# Nanobody mutations against a Thalassospira marina cyclophilin-like domain-containing protein

Target: MGATVMKVSLLFDDDSVQFALPDNPTARDLLALVPFDVHITDFGQREAIGFLPRPLAVSGPLTKDLSIGDLAYFPKGPYLSVFHNDQRPIIPTSGAIIVGRAICGLKNLAFYDGVSATMMPAVISPKQPSNHRPFAEAV

Starting nanobody (the binder), numbered sequentially along the chain like the target: QVQLVESGGGLVQAGGSLRLSCAASGITVSDSIMAWYRQDPGKQRALVARIDDDGETSYDDSVKGRFTISRDNAKNTVHLQMNSLKPEDTAVYYCNALSFGRNGVYWGQGTQVTVSS

Structure prediction before any mutation:
């Protein structure tokens, strides 16, 4: 039995995106904030942006090393961003804190701009592998 | 309401210059990340230049040394100075804002730039 993976889901009407959260103070504070409603806006046709109702705890250095599927927290705003396009992301000079990694549903973000969504807790442990590809179901 | 209005586009010969302007209302450009994007028909918008609320700038490699983004906080306006224009720079240019004051992302209507050989 593995450790419980912290997860959140971003829920649109009939679609969702699920993220696995790393164990850092900012990601833990995100988990403490859920559930919350968020307005999702496209930024540059490469990232989905949602402003948060309050700042999250910030710990450690900010990074500009972001990839498709990263859930990034930007303290200036404050906002969350999810990069969903294979083009190089547009990253503010100050950088971001990685607070999640998309594990399914990332492609759904390509279809939403100007919509309301809800970020929800999702406590889903990885299923025990049987004889097939364990842990191979991310993005 | 928030409005971004681009101007200054047009037809220019290769090697020429244009200055685009983006007049903002309903947001404050100095409290925003402001950017210019360009788009060919049927393609995704591509970042051209960006200026942060702290005044730091970045550019797509294809325009470095030729284009300069700047802002005039008193007039609440952002500019793109485009020098040494090439036919490849032909596109619709869009002003874009990520406003920290309004917690939102906004786009202008676009202005056409056409660079002839």
């Amino acid at each position: 039995m593995g450790a419980t993976v912290m997860k959140v889901s971003l829920l649109f009407d009939d679609d969702s995106v699920q993220f696995a959260l790393p164990d850092n103070p900012t990601a833990r504070d995100l988990l403490a904030l859920v559930p919350f409603d968020v307005h999702i806006t496209d930024f540059g046709q490469r990232e989905a942006i949602g402003f948060l109702p309050r700042p999250l705890a910030v710990s450690g250095p900010l990074t500009k090393d972001l990839s498709i599927g990263d859930l990034a927290y930007f303290p200036k705003g404050p906002y969350l961003s999810v990069f969903h396009n294979d083009q190089r992301p547009i990253i503010p000079t100050s950088g971001a804190i990685i607070v999640g990694r998309a594990i399914c549903g990332l492609k759904n973000l390509a279809f939403y701009d100007g919509v309301s969504a809800t970020m929800m807790p999702a406590v889903i442990s990885p299923k025990q592998p049987s004889n097939h590809r364990p842990f191979a179901e991310a993005v | 309401q928030v409005q971004l209005v681009e101007s200054g586009g047009g037809l220019v010969q290769a090697g020429g210059s244009l200055r685009l302007s983006c007049a903002a209302s309903g947001i404050t450009v100095s409290d925003s990340i402001m950017a210019w994007y360009r788009q060919d028909p049927g393609k995704q918008r591509a970042l051209v230049a960006r200026i942060d609320d702290d005044g730091e700038t970045s550019y797509d490699d294809s325009v470095k040394g030729r284009f300069t983004i700047s802002r005039d906080n008193a007039k609440n306006t952002v500019h793109l100075q485009m020098n040494s224009l090439k036919p490849e720079d032909t596109a619709v240019y869009y002003c874009n804002a990520l406003s920290f004051g309004r917690n939102g992302v906004y786009w202008g209507q676009g202005t056409q730039v056409t660079v002839s050989s």

All structures here were computed, so read every effect on binding as a prediction rather than a measurement.

## CDR3 and the target's aromatic patch

The first mutant was G104I, at a CDR3 glycine that only grazed target F51. The change seemed to hurt predicted binding. No reliable pose emerged, so any explanation is a guess, but the loop may have needed glycine's flexibility or small size.

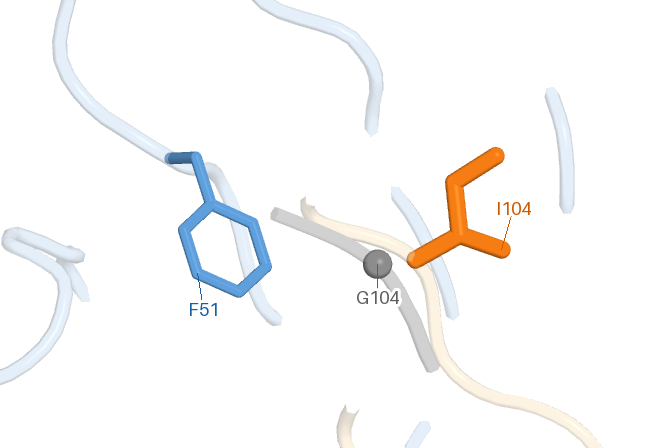
G104I beside target F51, with the old side chain in gray, the new one in orange and the target in blue. Throughout, dashed lines are the polar contacts of just the one model drawn; a bond that most other predictions lack is treated as absent in the text.

Next came F100L with V105F. In CDR3, F100 lay against target K76, G77 and Y79, and V105 against target T41 and F43. The pair was predicted to worsen binding greatly. The complex could not be modelled with confidence, and this mutant alone could not show which mutation was responsible.

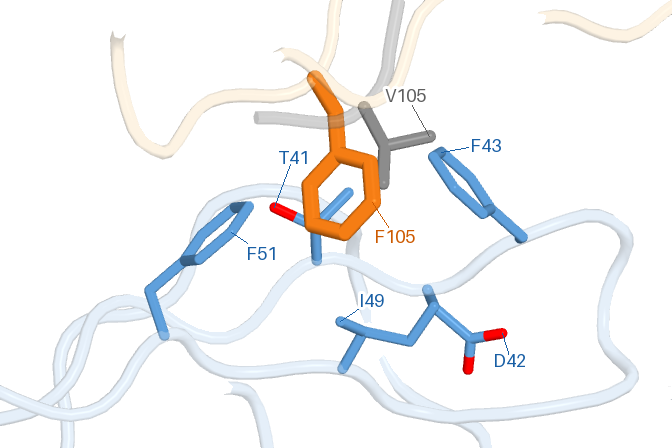
V105F with target T41, D42, F43, I49 and F51.

N103R replaced a CDR3 asparagine that rested on target F51. In this variant, predicted recognition of the target was better. The arginine kept that contact and added a hydrogen bond to the backbone of target L52, probably because it was long enough to lie along the ring and still reach a carbonyl. This mutant became the incumbent, the best design so far and the base for further mutations.

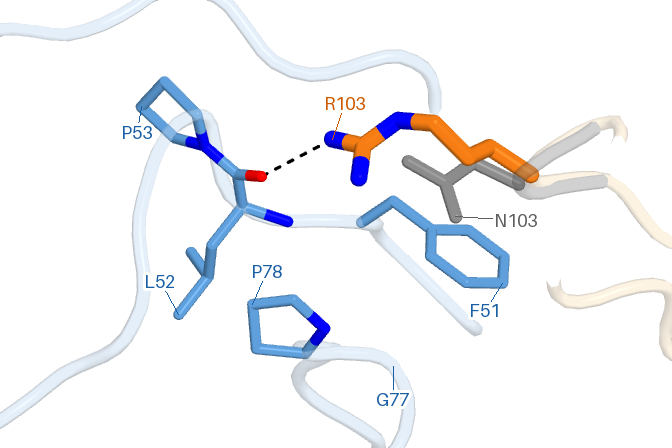
N103R with target F51, L52, P53, G77 and P78.

T57A, at a CDR2 position with no stable target contact, was combined with V105F, at the valine touching target T41 and F43. The variant behaved as a weaker binder in the predictions. A57 made no lasting contact either, while F105 kept the valine's partners and added target I49. The wider contact did not explain the loss, which could have come from either mutation.

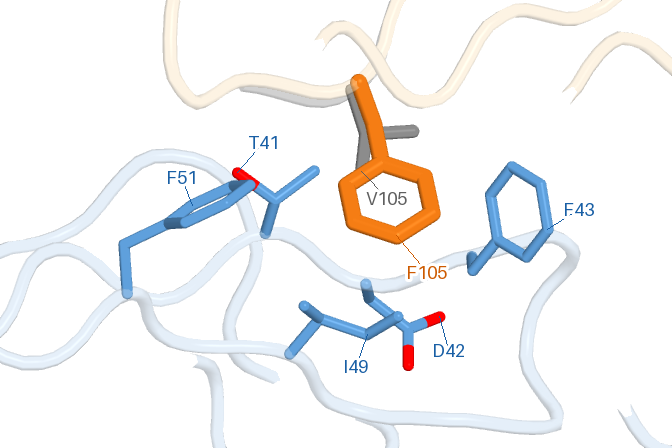
V105F among target T41, D42, F43, I49 and F51.

R103F exchanged the arginine that lay on target F51 and bonded to the target L52 backbone. The change seemed to hurt predicted binding badly, and no trustworthy pose remained. Phenylalanine cannot donate that hydrogen bond, and the site may have needed a polar side chain despite its aromatic neighbor.

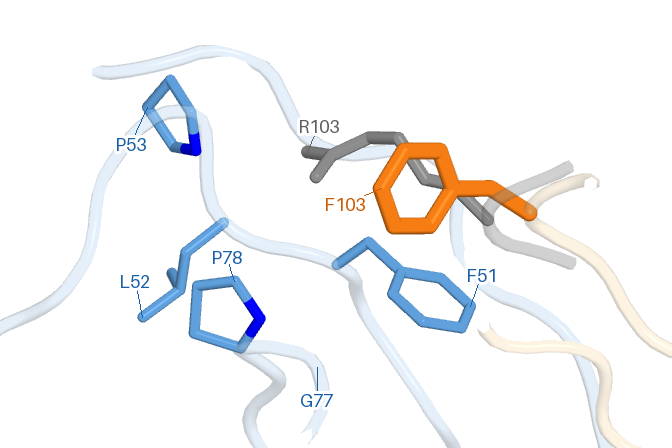
R103F near target F51, L52, P53, G77 and P78.

L98F altered the CDR3 leucine seated against target F43 and Y79. It tended to worsen modelled binding. The ring touched target F43, I49 and F51 but lost Y79, so it may have fitted the patch less comfortably in this version of the loop.

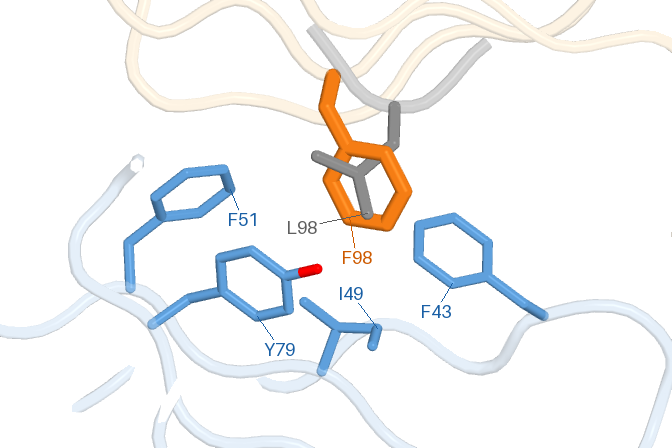
L98F with target F43, I49, F51 and Y79.

L98W put a still larger ring in place of that leucine on target F43 and Y79. Predicted recognition was far poorer, with no dependable pose. Tryptophan was probably too bulky for the space.

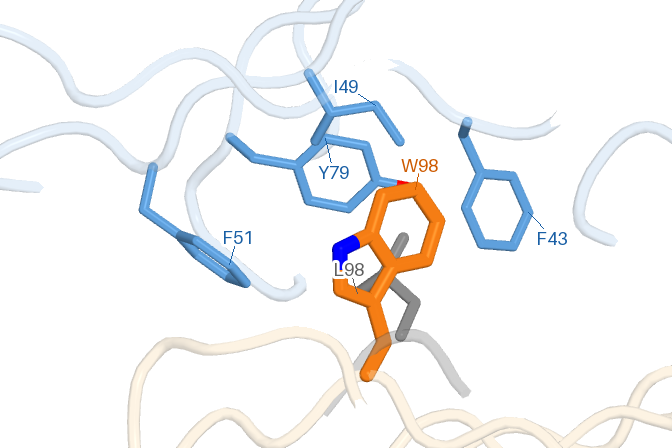
L98W against target F43, I49, F51 and Y79.

V105F was then tested alone, replacing the valine on target T41 and F43. It behaved as a compromised binder in the model. F105 touched the same residues, while binder Q44 gained a hydrogen bond to target Q45 and binder E56 met target T93. These contacts did not account for the decline, but V105F needed no second mutation to cause one.

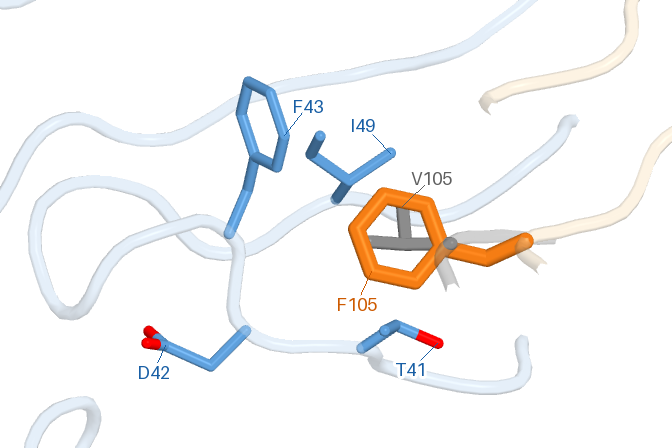
V105F beside target T41, D42, F43 and I49.

F100D was paired with R103F. Binder F100 had covered target K76, G77 and Y79, and binder R103 had engaged target F51 and the L52 backbone. The combination seemed to hurt predicted binding severely and gave no credible pose. Since R103F had done as much alone, the aspartate's effect could not be separated out.

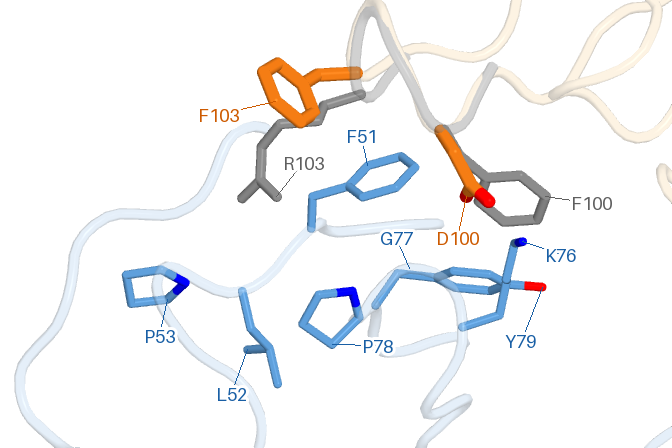
R103F and F100D laid onto the earlier design's pose, with target F51, L52, P53, K76, G77, P78 and Y79.

L98Q placed a polar amide where leucine met target F43 and Y79. It was predicted to weaken binding sharply, and the pose became uncertain. Glutamine is not much larger than leucine, so the likely cost was putting a polar group against hydrophobic rings.

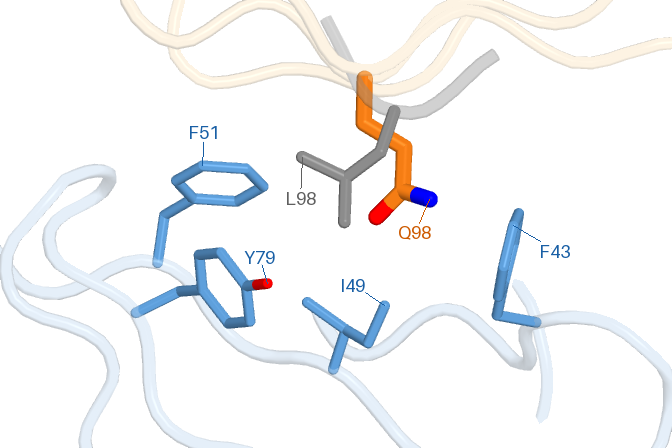
L98Q with target F43, I49, F51 and Y79.

## CDR2 and the target's R88–T93 loop

R50Y and S58D were made together in CDR2. R50 had leaned on target I90 and hydrogen-bonded to its backbone, while S58 only brushed the same residue. Predicted recognition of the target was better in this variant.

Y50 stayed on target I90 without the hydrogen bond, and D58 formed a salt bridge with target R88. Elsewhere, binder I33 met target I90, binder D54 paired with target K76, and binder E56 touched target T93. Removing a positive charge and adding a negative one plausibly suited a loop bearing an arginine, though neither mutation was tested alone. Both joined N103R in the incumbent.

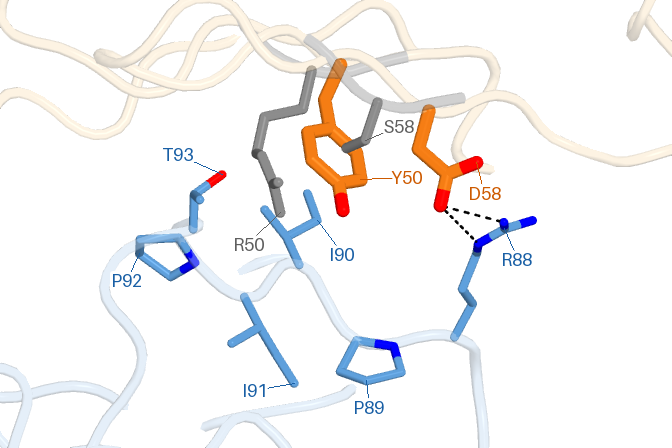
R50Y and S58D along target R88, P89, I90, I91, P92 and T93.

## CDR3 and the target's strands

V105F was tried on this new background, where the valine touched target T41, F43 and I49. The variant behaved as a much weaker binder in the predictions. F105 lost target I49, and binder D54 lost its salt bridge to target K76. New contacts linked binder Y37 to target F43, binder Q44 to target Q45, and binder R103 to the target G77 backbone. The bulkier side chain may have forced an unfavorable adjustment across the interface.

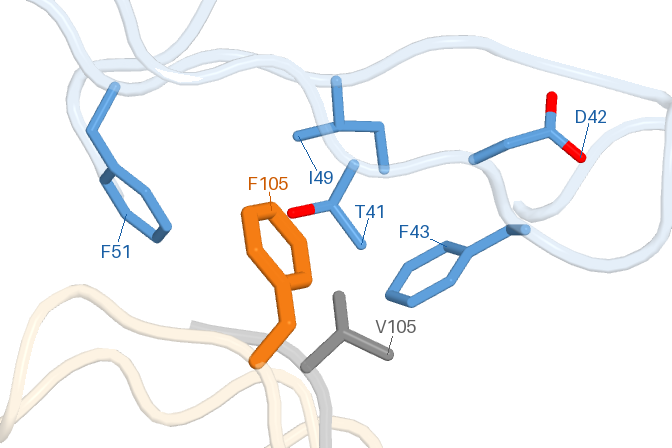
V105F with target T41, D42, F43, I49 and F51.

N96M changed a CDR3 asparagine that hardly reached target F43. It seemed to hurt modelled binding. Methionine did settle against that ring, so the contacts left the loss unexplained. The asparagine might have helped shape the base of the loop.

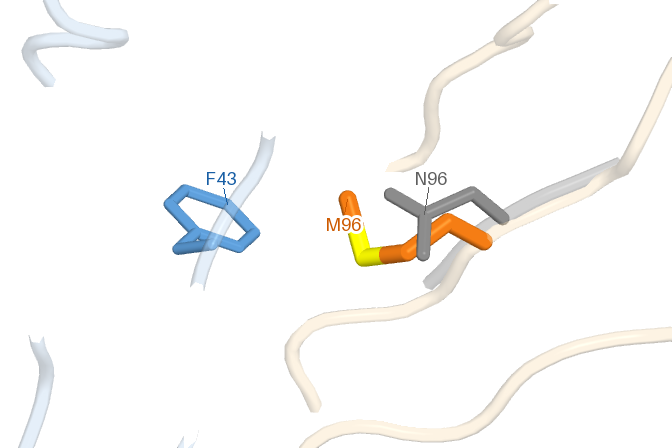
N96M next to target F43.

L98I came with V105Y. Binder L98 now touched target F43, I49, F51 and Y79, and binder V105 touched target T41, F43 and I49. Together the mutations tended to worsen predicted binding greatly.

The pose shifted. I98 kept only target F43 and F51, while Y105 lay on target H39, T41 and F51 and bonded to the backbone at I49 and F51. The framework gained contacts with target G44 and Q45, but binder I33, L47 and D52 lost contacts with target P92, I90 and the T93 backbone, respectively. The shift apparently cost more at that loop than it gained elsewhere, though neither mutation could be singled out.

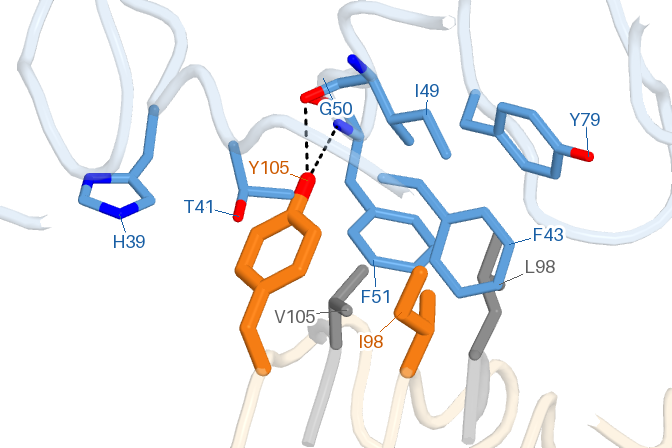
V105Y and L98I with target H39, T41, F43, I49, G50, F51 and Y79.

## CDR2 and CDR3 around target T93, K76 and Y79

D52N removed the charge from a CDR2 aspartate bonded to both the side chain and backbone of target T93. Predicted recognition was essentially intact. N52 rested on T93 and kept the side-chain bond but lost the backbone one. Binder D31 replaced D54 as a partner of target K76, binder D54 bonded to target T93, and binder E56 paired with target K64. These exchanges may have offset the loss, and the incumbent stayed.

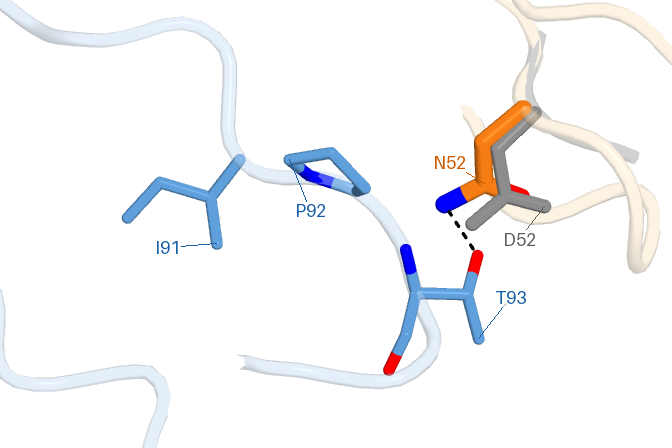
D52N with target I91, P92 and T93.

L98F was combined with R103Q. The binder's leucine had spanned target F43, I49, F51 and Y79, and its arginine had held target F51 and the L52 backbone. The variant behaved about like the incumbent in the predictions and was not carried forward.

F98 retained all the leucine's contacts, and Q103 stayed on target F51 while bonding to the target G77 backbone instead. Binder D31 again took over from D54 at target K76. Phenylalanine was tolerable at 98 here, whether because of Q103 or the changed CDR2, and position 103 apparently did not require a charge.

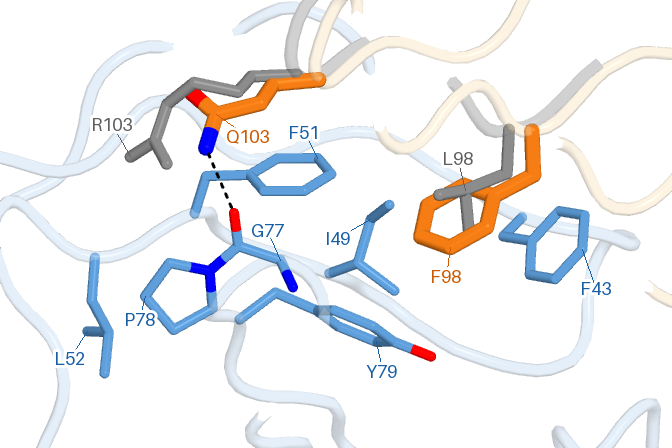
L98F and R103Q with target F43, I49, F51, L52, G77, P78 and Y79.

F100L was tested alone, at the phenylalanine resting on target K76 and Y79. The change seemed to help predicted binding. Leucine kept both contacts, while binder R45 regained a backbone hydrogen bond to target Q45 and binder I33 lost target I90. The smaller hydrophobic side chain may have let the nanobody seat better. This mutant became the incumbent, and its earlier poor showing may have reflected the accompanying V105F or the different background.

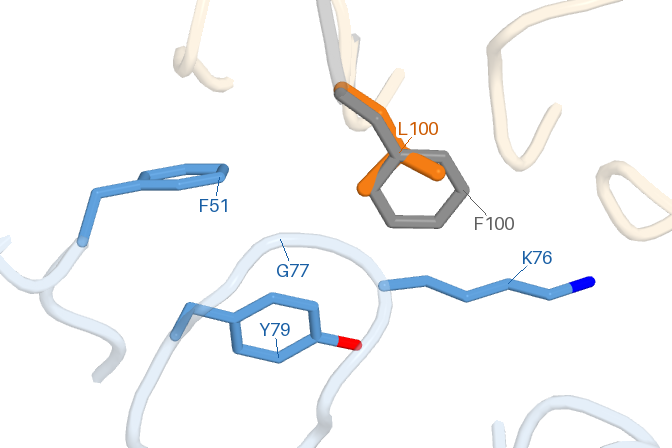
F100L with target F51, K76, G77 and Y79.

D52N and L98F were then combined, altering the binder's hydrogen bonds to target T93 and its contact with target F43, I49, F51 and Y79. The pair was predicted to worsen binding greatly.

F98 kept the leucine's partners, but N52 left target T93 for the backbone of target I91. Binder D54 moved onto target T93 and lost its bridge to target K76, binder E56 lost target T93, and binder Q44 lost its bond to target Q87. Each mutation had appeared in a neutral mutant, so that tolerance seems to have depended on the surrounding sequence.

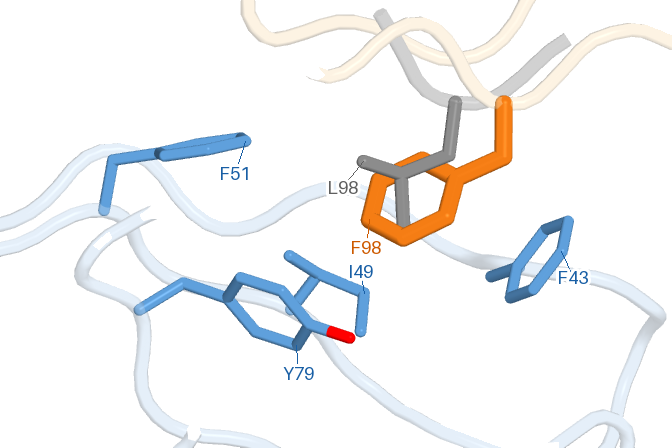
L98F among target F43, I49, F51 and Y79.

## The whole interface

The best design carried R50Y, S58D, F100L and N103R. It was predicted to bind far better than the starting nanobody, with a confidently modelled interface.

Final sequence: QVQLVESGGGLVQAGGSLRLSCAASGITVSDSIMAWYRQDPGKQRALVAYIDDDGETDYDDSVKGRFTISRDNAKNTVHLQMNSLKPEDTAVYYCNALSLGRRGVYWGQGTQVTVSS

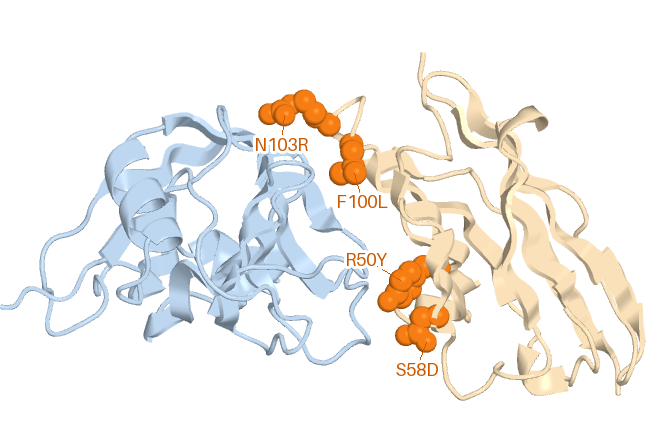
The final complex, with the target pale blue, the binder pale orange and the side chains that differ from the start as orange spheres.

On the CDR3 side, the predictions favored modest aliphatic side chains against the target's aromatic surface: L98 on target F43, I49, F51 and Y79, L100 on target K76 and Y79, and V105 on target T41, F43 and I49. At binder 103 they favored a long polar side chain that could lie on target F51 and bond to nearby backbone, with arginine the best supported.

On the CDR2 side, they favored Y50 on target I90 together with D58 opposite target R88, although binder K64 still placed a like charge near that arginine. Binder D52 held target T93, and binder D53 and D54 paired with target K76. Supporting contacts, never tested by mutation, included binder I33 on target P92, binder L47 on target R88 and I90, and backbone bonds from binder R45 and Y59 to target Q45 and R88, respectively.

The predictions argued against aromatics at binder 105, phenylalanine at 103, tryptophan or glutamine at 98, isoleucine at 104 and methionine at 96. L98F and D52N were neutral at best and costly together. Overall, they favored well-fitting side chains and complementary charges over added bulk, even when that bulk touched more of the target.